Editing a nanobody against a MoaD/ThiS family protein

The target is a MoaD/ThiS family protein from Micrococcales: MDGTTTLTVRYFAAASASADCEQEVLTVPAAPTVGHVTAAVLAAHPGLEALLALCSVLADGRLLRDPDAPLDGATTVDVLPPFAGG

The starting binder is a nanobody, numbered sequentially along its chain: QVQLVESGGGSVQAGGSLRLSCAASGNTSSLIMMGWFRQGPGKEREGVASIITRDDTPYYTDSVKGRFTISQDNAKNTIYLQMNSLKPEDTAMYFCAGATGIVDFFYYNEDDFYWGRGTQVTVSS

The predicted pose of the binder on its target:
């Protein structure tokens, strides 16, 4: 009935620092959307909420903006905060 | 104020290999992503491979996975595309591209990129 799958989520730069990890495996619903992934990230790392809102999300290299966008079989999701000078 | 110069193109028989180089000059520290596009005869320009320069993270279009490898030498502000097991379908003008932010190489807006002049790759059967 309710299926789940796993994804590797990789955190870069400030997202890695805030999550205190570089990557992890998260459980999401089967046939996940971007919204399912961001919800799983937030559940694991509640302190990321403000930063995650500014991040680019790449699913196997596709830049996904719509929370309803499906991952279409992607197995790795990259969370990339904005690049700032510094 | 970024200039990109490709090299390494040429003619090769199917199954062969070529290595492309793209040297960046100018304000290269502003480049966040670099990569390769190609345009074959009668086709639209398409993204082939990209790399996030800070994190050394590569991405590839499906048709080249396992055959092409993108890499970089940050000391030389240069990226490379190693193309193995070449097929006639890989025949194209190959363009180096660079961006100052995170962009999608596979659903792209040309205005998001600095572009090189291109280098021709021809794969004969």
């Amino acid at each position: 009935m309710d299926g789940t799958t796993t994804l590797t989520v990789r955190y870069f730069a400030a997202a890695s620092a805030s999550a205190d990890c570089e990557q992890e495996v998260l459980t999401v619903p089967a046939a996940p959307t971007v919204g399912h992934v961001t919800a799983a990230v937030l559940a694991a790392h509640p302190g990321l909420e403000a930063l995650l809102a500014l991040c680019s999300v790449l699913a196997d290299g596709r830049l996904l903006r719509d929370p309803d966008a499906p991952l279409d079989g992607a197995t790795t999701v990259d969370v990339l905060p904005p690049f700032a000078g510094g | 104020q970024v200039q990109l110069v490709e090299s390494g193109g040429g003619s090769v028989q199917a199954g062969g290999s070529l290595r492309l180089s793209c040297a960046a000059s100018g304000n290269t520290s502003s480049l966040i992503m670099m990569g390769w596009f190609r345009q074959g005869p009668g086709k639209e320009r398409e993204g082939v491979a990209s790399i996030i320069t800070r994190d050394d993270t590569p991405y590839y279009t499906d048709s080249v996975k396992g055959r092409f490898t993108i890499s970089q030498d940050n000391a030389k502000n240069t990226i490379y595309l190693q193309m193995n097991s070449l097929k006639p379908e890989d025949t194209a003008m190959y363009f180096c591209a660079g961006a100052t932010g995170i962009v999608d190489f596979f659903y792209y807006n040309e205005d998001d990129f600095y572009w090189g002049r291109g280098t021709q790759v021809t794969v004969s059967s």

All structures and binding outcomes here are predictions from modeled complexes, not measurements.

The first variant makes two edits, D55F in CDR2 and F105I in CDR3. The binder's Asp55 rests against target Phe12, while its Phe105 has no lasting contact with the target. What is the predicted effect on binding?

Result: Improvement. Phe55 keeps target Phe12 and adds Ala13, Leu80 and Phe83, while Ile105 still finds no regular partner. An aromatic ring probably suits this nonpolar patch better than a carboxylate, though the edits are not tested separately. Both carry forward into the reference, the best design so far.

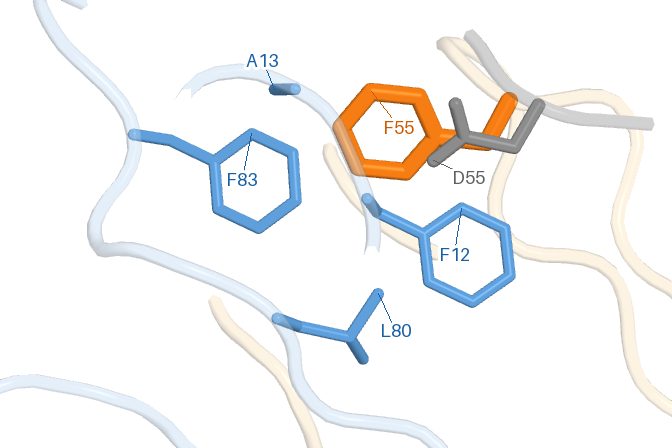
D55F, with the old side chain in gray, the new one in orange, and target Phe12, Ala13, Leu80 and Phe83 in blue. Here and below, any dashes link polar atoms that lie close in one sampled model; the text counts only contacts that most of the models share.

The binder's Ile52, in CDR2, lies against target Leu80. Is predicted binding weaker or stronger with I52T?

Result: Much weaker. The variant cannot be placed reliably on the target, and the reference stands. Threonine is smaller and more polar, so it may cover the target's leucine poorly.

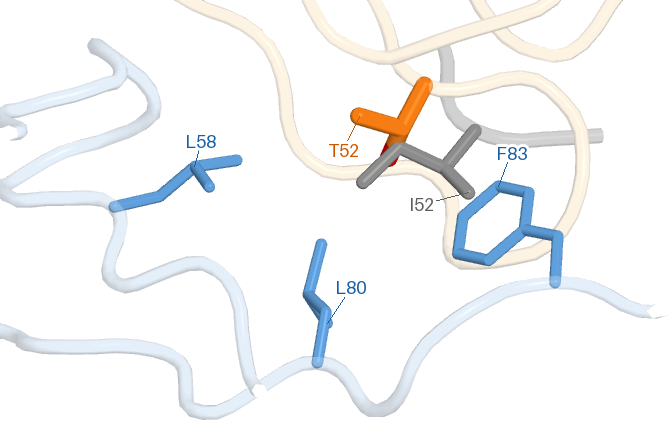
I52T beside target Leu58, Leu80 and Phe83.

The next variant pairs I32N with Y59F. The binder's Ile32, in CDR1, touches target Phe83. Its Tyr59, in CDR2, meets target Leu58, Asp60, Gly61 and Asp78, hydrogen bonding to the last. Would this variant be expected to bind more weakly than the reference, or more strongly?

Result: Far more weakly, most likely. No convincing complex emerges. Losing either a nonpolar contact or the tyrosine's hydrogen bond could be responsible, and neither edit is kept.

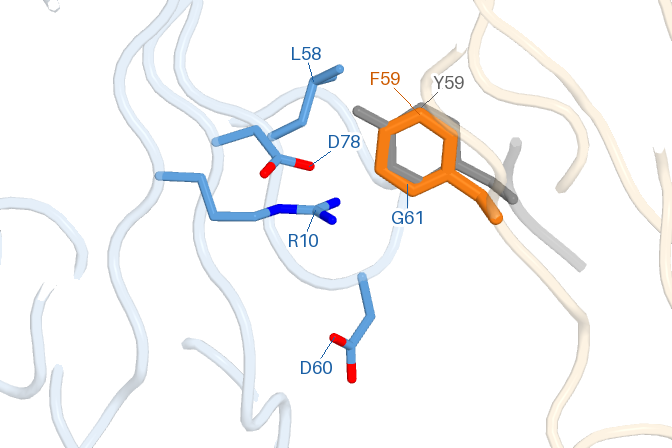
Y59F among target Arg10, Leu58, Asp60, Gly61 and Asp78.

T57D and D104F come together. The binder's Thr57, in CDR2, only grazes target Arg10, Phe12 and Asp78. Its Asp104, in CDR3, sits against target Arg62 and Leu63 and hydrogen bonds to the Leu63 backbone. What word describes the computed change in binding?

Result: Decline, and a large one. With no trustworthy arrangement to inspect, the cause is open. Asp57 may repel target Asp78, and a phenylalanine side chain cannot make Asp104's hydrogen bond.

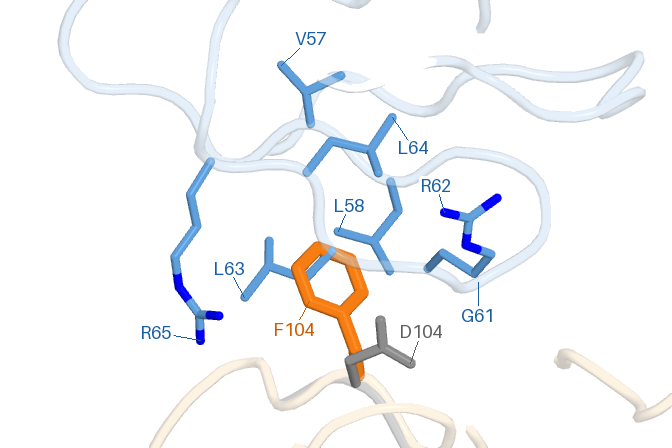
D104F, overlaid on the reference pose, near target Gly61, Arg62, Leu63 and Leu64.

In CDR1, the binder's Ser30 brushes Gly86, the target's last residue. Weaker or stronger: modeled binding with S30D?

Result: Neither. Asp30 makes no persistent contact, which suggests that this position is peripheral. The reference keeps its serine.

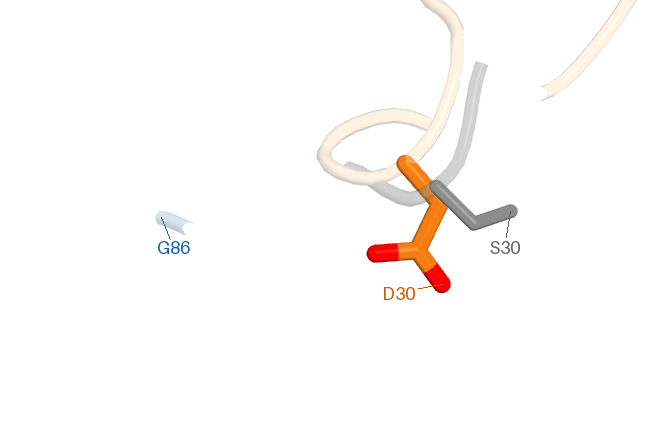
S30D and target Gly86.

I52E and Y59N both change CDR2, where Ile52 meets target Leu80 and Tyr59 spans target Leu58, Asp60, Gly61 and Asp78. Would predicted binding be weaker than the reference's, or stronger?

Result: Much weaker, most likely. The binder finds no well-defined position. A charge beside a leucine and the loss of a broad ring could each be costly, but their effects cannot be separated here.

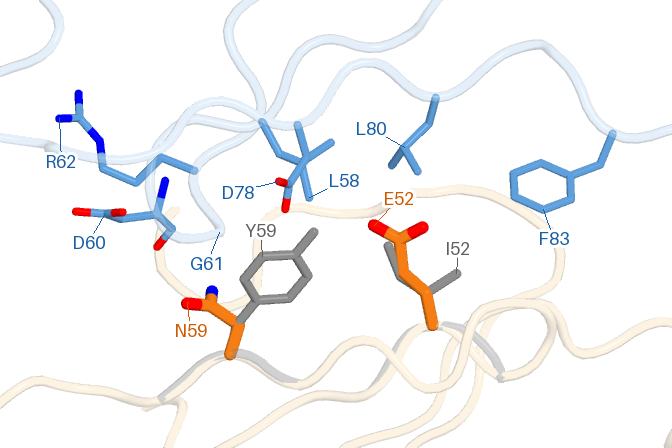
Y59N and I52E, overlaid on the reference pose, with target Leu58, Asp60, Asp78, Leu80 and Phe83.

Y59I alone puts a branched aliphatic side chain in place of the binder tyrosine that hydrogen bonds to target Asp78. What is the expected consequence for binding?

Result: Decline, by a wide margin. The modeled complex is too uncertain to read for contacts. Nonpolar character alone seems insufficient, as isoleucine supplies neither the flat ring nor the hydroxyl.

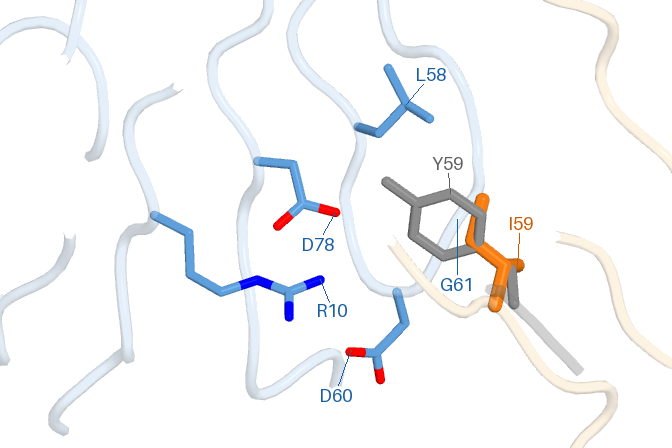
Y59I with target Arg10, Leu58, Asp60, Gly61 and Asp78.

T57D now appears by itself, changing the binder threonine that skims target Arg10, Phe12 and Asp78. Is computed binding weaker or stronger?

Result: Far weaker. This edit is enough to leave the binder without a dependable placement. Any attraction to target Arg10 is perhaps outweighed by putting a negative charge near Asp78 and the Phe12 ring.

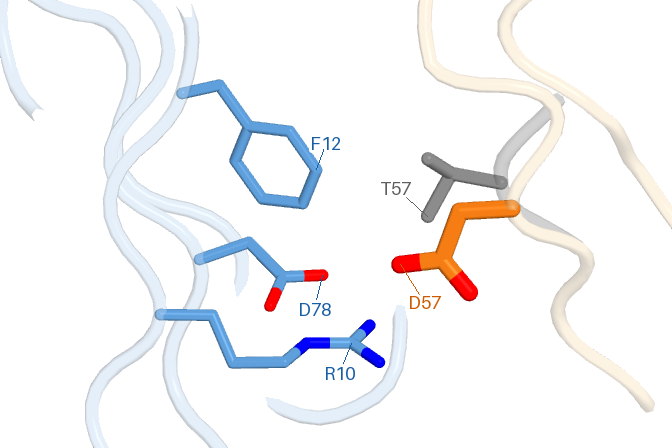
T57D, overlaid on the reference pose, beside target Arg10, Phe12 and Asp78.

Y59W sets a larger aromatic group where the binder's tyrosine touches target Leu58, Asp60, Gly61 and Asp78. Should we expect weaker binding than the reference, or stronger?

Result: Much weaker, most likely. No clear binding mode appears. Tryptophan can donate a hydrogen bond, but its shape and donor position differ, so the site probably depends on tyrosine's particular geometry.

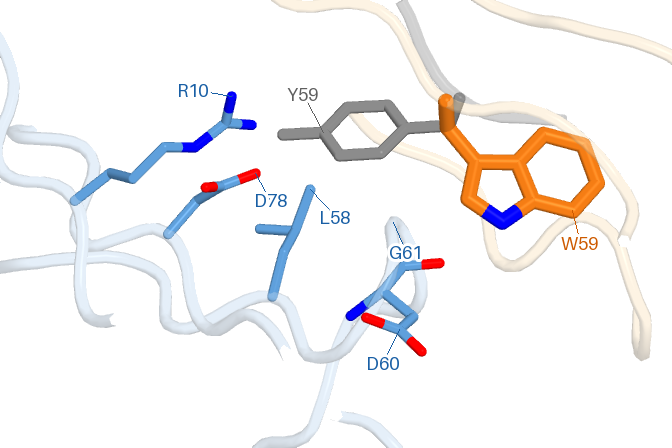
Y59W among target Arg10, Leu58, Asp60, Gly61 and Asp78.

F106Y adds a hydroxyl to the binder's Phe106, a CDR3 residue lying against target Gly61 and Arg62. What verdict sums up the predicted effect on binding?

Result: Improvement. Tyr106 stays on target Arg62, while the binder's Ile105 takes over the contact with target Gly61 and forms a backbone-to-backbone hydrogen bond to it. The binder's framework Lys65 also gains a salt bridge with target Asp60. The hydroxyl may help indirectly, by changing how the loop settles. F106Y joins the reference.

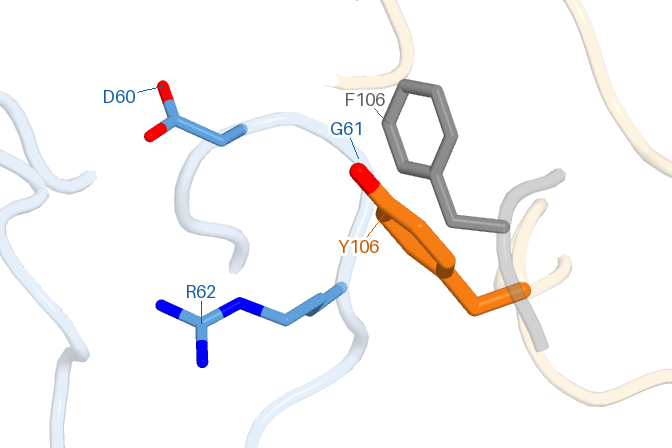
F106Y beside target Asp60, Gly61 and Arg62.

Y59I returns on this updated reference, where the binder's Tyr59 still contacts target Leu58, Asp60, Gly61 and Asp78. Weaker or stronger: predicted binding in this setting?

Result: Far weaker. Again the complex is poorly defined. The contacts gained nearby apparently cannot make up for losing the tyrosine.

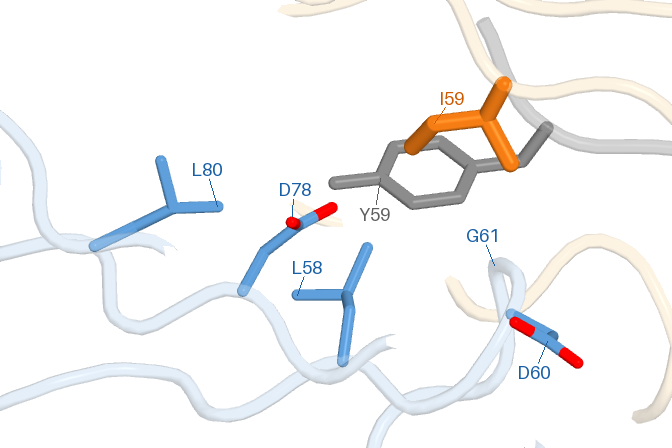
Y59I with target Leu58, Asp60, Gly61, Asp78 and Leu80.

F55K is paired with Y107Q. The binder's Phe55 covers target Phe12, Ala13, Leu80 and Phe83, whereas its Tyr107, in CDR3, has no consistent target partner. Would modeled binding be weaker than the reference's, or stronger?

Result: Much weaker, most likely. The binder's placement becomes uncertain. A charged lysine on that nonpolar patch is the natural suspect, though Y107Q might also disturb CDR3.

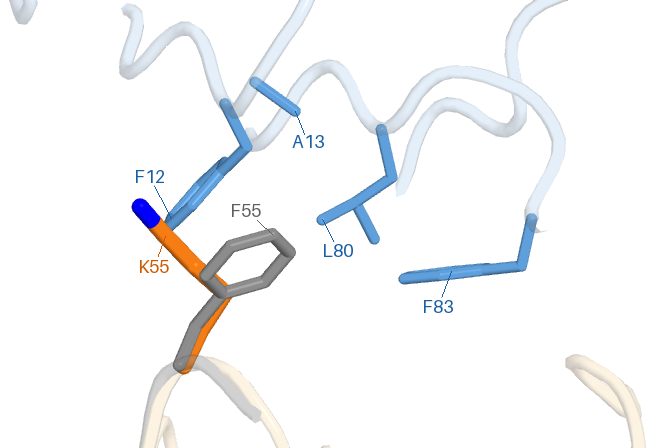
F55K, overlaid on the reference pose, with target Phe12, Ala13, Leu80 and Phe83.

D104Q substitutes a longer, neutral amide for the binder aspartate that touches target Arg62 and hydrogen bonds to the Leu63 backbone. What happens to computed binding?

Result: Decline, a steep one. There is no credible pose to examine. The backbone hydrogen bond may need aspartate's short reach, and its charge may suit the neighboring target arginine.

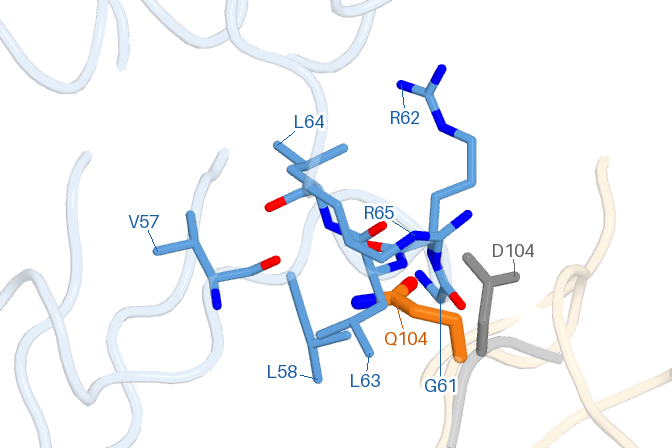
D104Q, overlaid on the reference pose, near target Gly61, Arg62, Leu63 and Arg65.

The binder's Thr57 makes only glancing contact with target Arg10, Phe12 and Asp78. Is predicted binding weaker or stronger with T57L?

Result: Stronger. Leu57 settles against target Phe12 and Asp78, and the binder's Phe55 now also reaches target Pro81. A longer, uncharged side chain seems to fill space that threonine leaves open. T57L enters the reference.

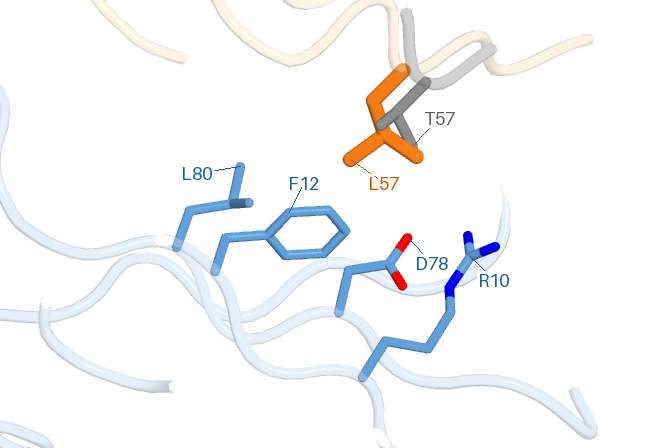
T57L beside target Arg10, Phe12, Asp78 and Leu80.

F55D restores the starting aspartate, and L57I accompanies it. The binder's Phe55 currently touches target Phe12, Ala13, Leu80, Pro81 and Phe83, and its Leu57 touches target Phe12 and Asp78. Would the pair be expected to weaken binding or strengthen it?

Result: Weaken it, most likely. Both new residues contact only target Phe12, and the binder's Ile102 loses target Ser56. Uncovering the nonpolar patch probably matters, though isoleucine's different branching may contribute. The reference stands.

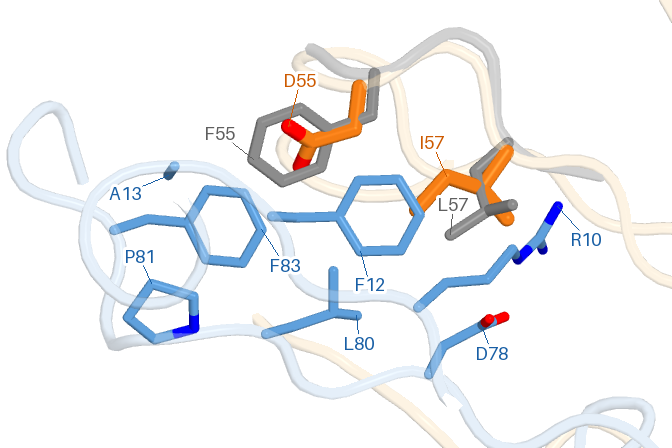
F55D and L57I with target Phe12, Ala13, Asp78, Leu80, Pro81 and Phe83.

L57R brings a positive charge to where the binder's leucine meets target Phe12 and Asp78. Which word captures the modeled change in binding?

Result: Decline, a large one. Arg57 keeps target Phe12 and forms a salt bridge with Asp78, but it also sits close to the target's positive Arg10. The binder's Phe55 loses target Pro81, and its Ile102 loses target Ser56. With opposite target charges so near each other, either charge at binder position 57 probably meets repulsion, which would also explain T57D.

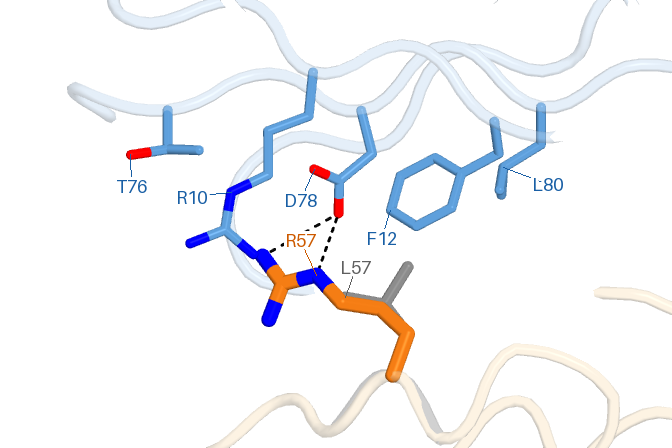
L57R among target Arg10, Phe12, Thr76, Asp78 and Leu80.

The binder's Tyr106 leans on target Arg62. Weaker or stronger: expected binding with Y106W?

Result: Much weaker. Trp106 contacts target Gly61 instead. The salt bridge from binder Lys65 to target Asp60 disappears, and the binder's Ile52 and Phe55 lose target Leu80 and Pro81, respectively. Such scattered losses suggest that the bulkier ring shifts how the whole binder sits.

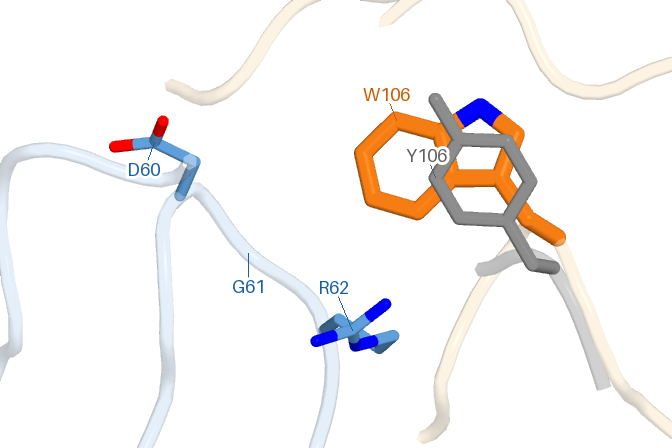
Y106W beside target Asp60, Gly61 and Arg62.

Y106N replaces the same binder tyrosine, which rests on target Arg62, with a small polar amide. Would predicted binding be weaker than the reference's, or stronger?

Result: Far weaker, most likely. Asn106 hardly reaches target Arg62, and the binder's Ile52, Lys65 and Ile102 lose their respective contacts with target Leu80, Asp60 and Ser56. Polarity without tyrosine's ring and reach appears insufficient.

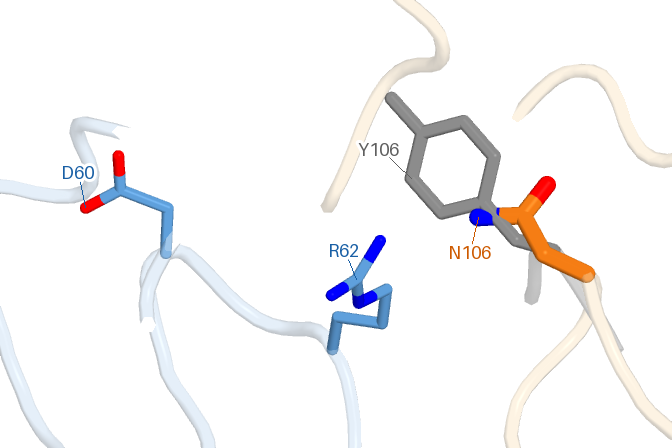
Y106N with target Asp60 and Arg62.

The best design overall carries D55F, T57L, F105I and F106Y. Its interface is modeled with confidence, and it is predicted to bind far better than the starting nanobody.

Its sequence is: QVQLVESGGGSVQAGGSLRLSCAASGNTSSLIMMGWFRQGPGKEREGVASIITRFDLPYYTDSVKGRFTISQDNAKNTIYLQMNSLKPEDTAMYFCAGATGIVDIYYYNEDDFYWGRGTQVTVSS

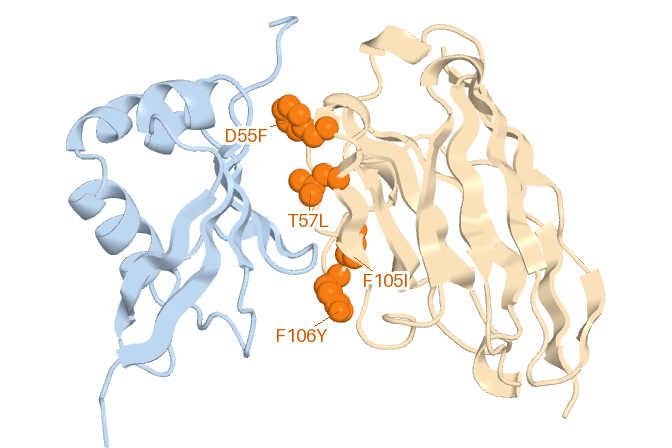
The final complex, with the target in pale blue, the binder in pale orange and the side chains that differ from the start as orange spheres.

The predictions favor a binder that covers the target's nonpolar patch of Phe12, Ala13, Leu80, Pro81 and Phe83. Phenylalanine at binder position 55 spans it, with the binder's Ile32, Ile52, Arg54 and Ile102 alongside, and Ile102 extends to target Ser56 and Leu58. Binder position 57, near target Phe12 and the oppositely charged Arg10 and Asp78, does best with uncharged leucine.

Along the target's stretch from Leu58 to Leu63, the predictions favor specific shapes and hydrogen bonds. That means tyrosine at binder position 59, reaching to target Asp78, aspartate at 104 for the target's Leu63 backbone, and tyrosine at 106 against target Arg62. With that last tyrosine come the salt bridge from binder Lys65 to target Asp60 and the backbone hydrogen bond from binder Ile105 to target Gly61.

The binder edits they disfavor are threonine at 52, either charge at 57, isoleucine or tryptophan at 59, glutamine at 104, and tryptophan or asparagine at 106. Charged residues at 55 also look unfavorable, although that evidence comes only from paired edits.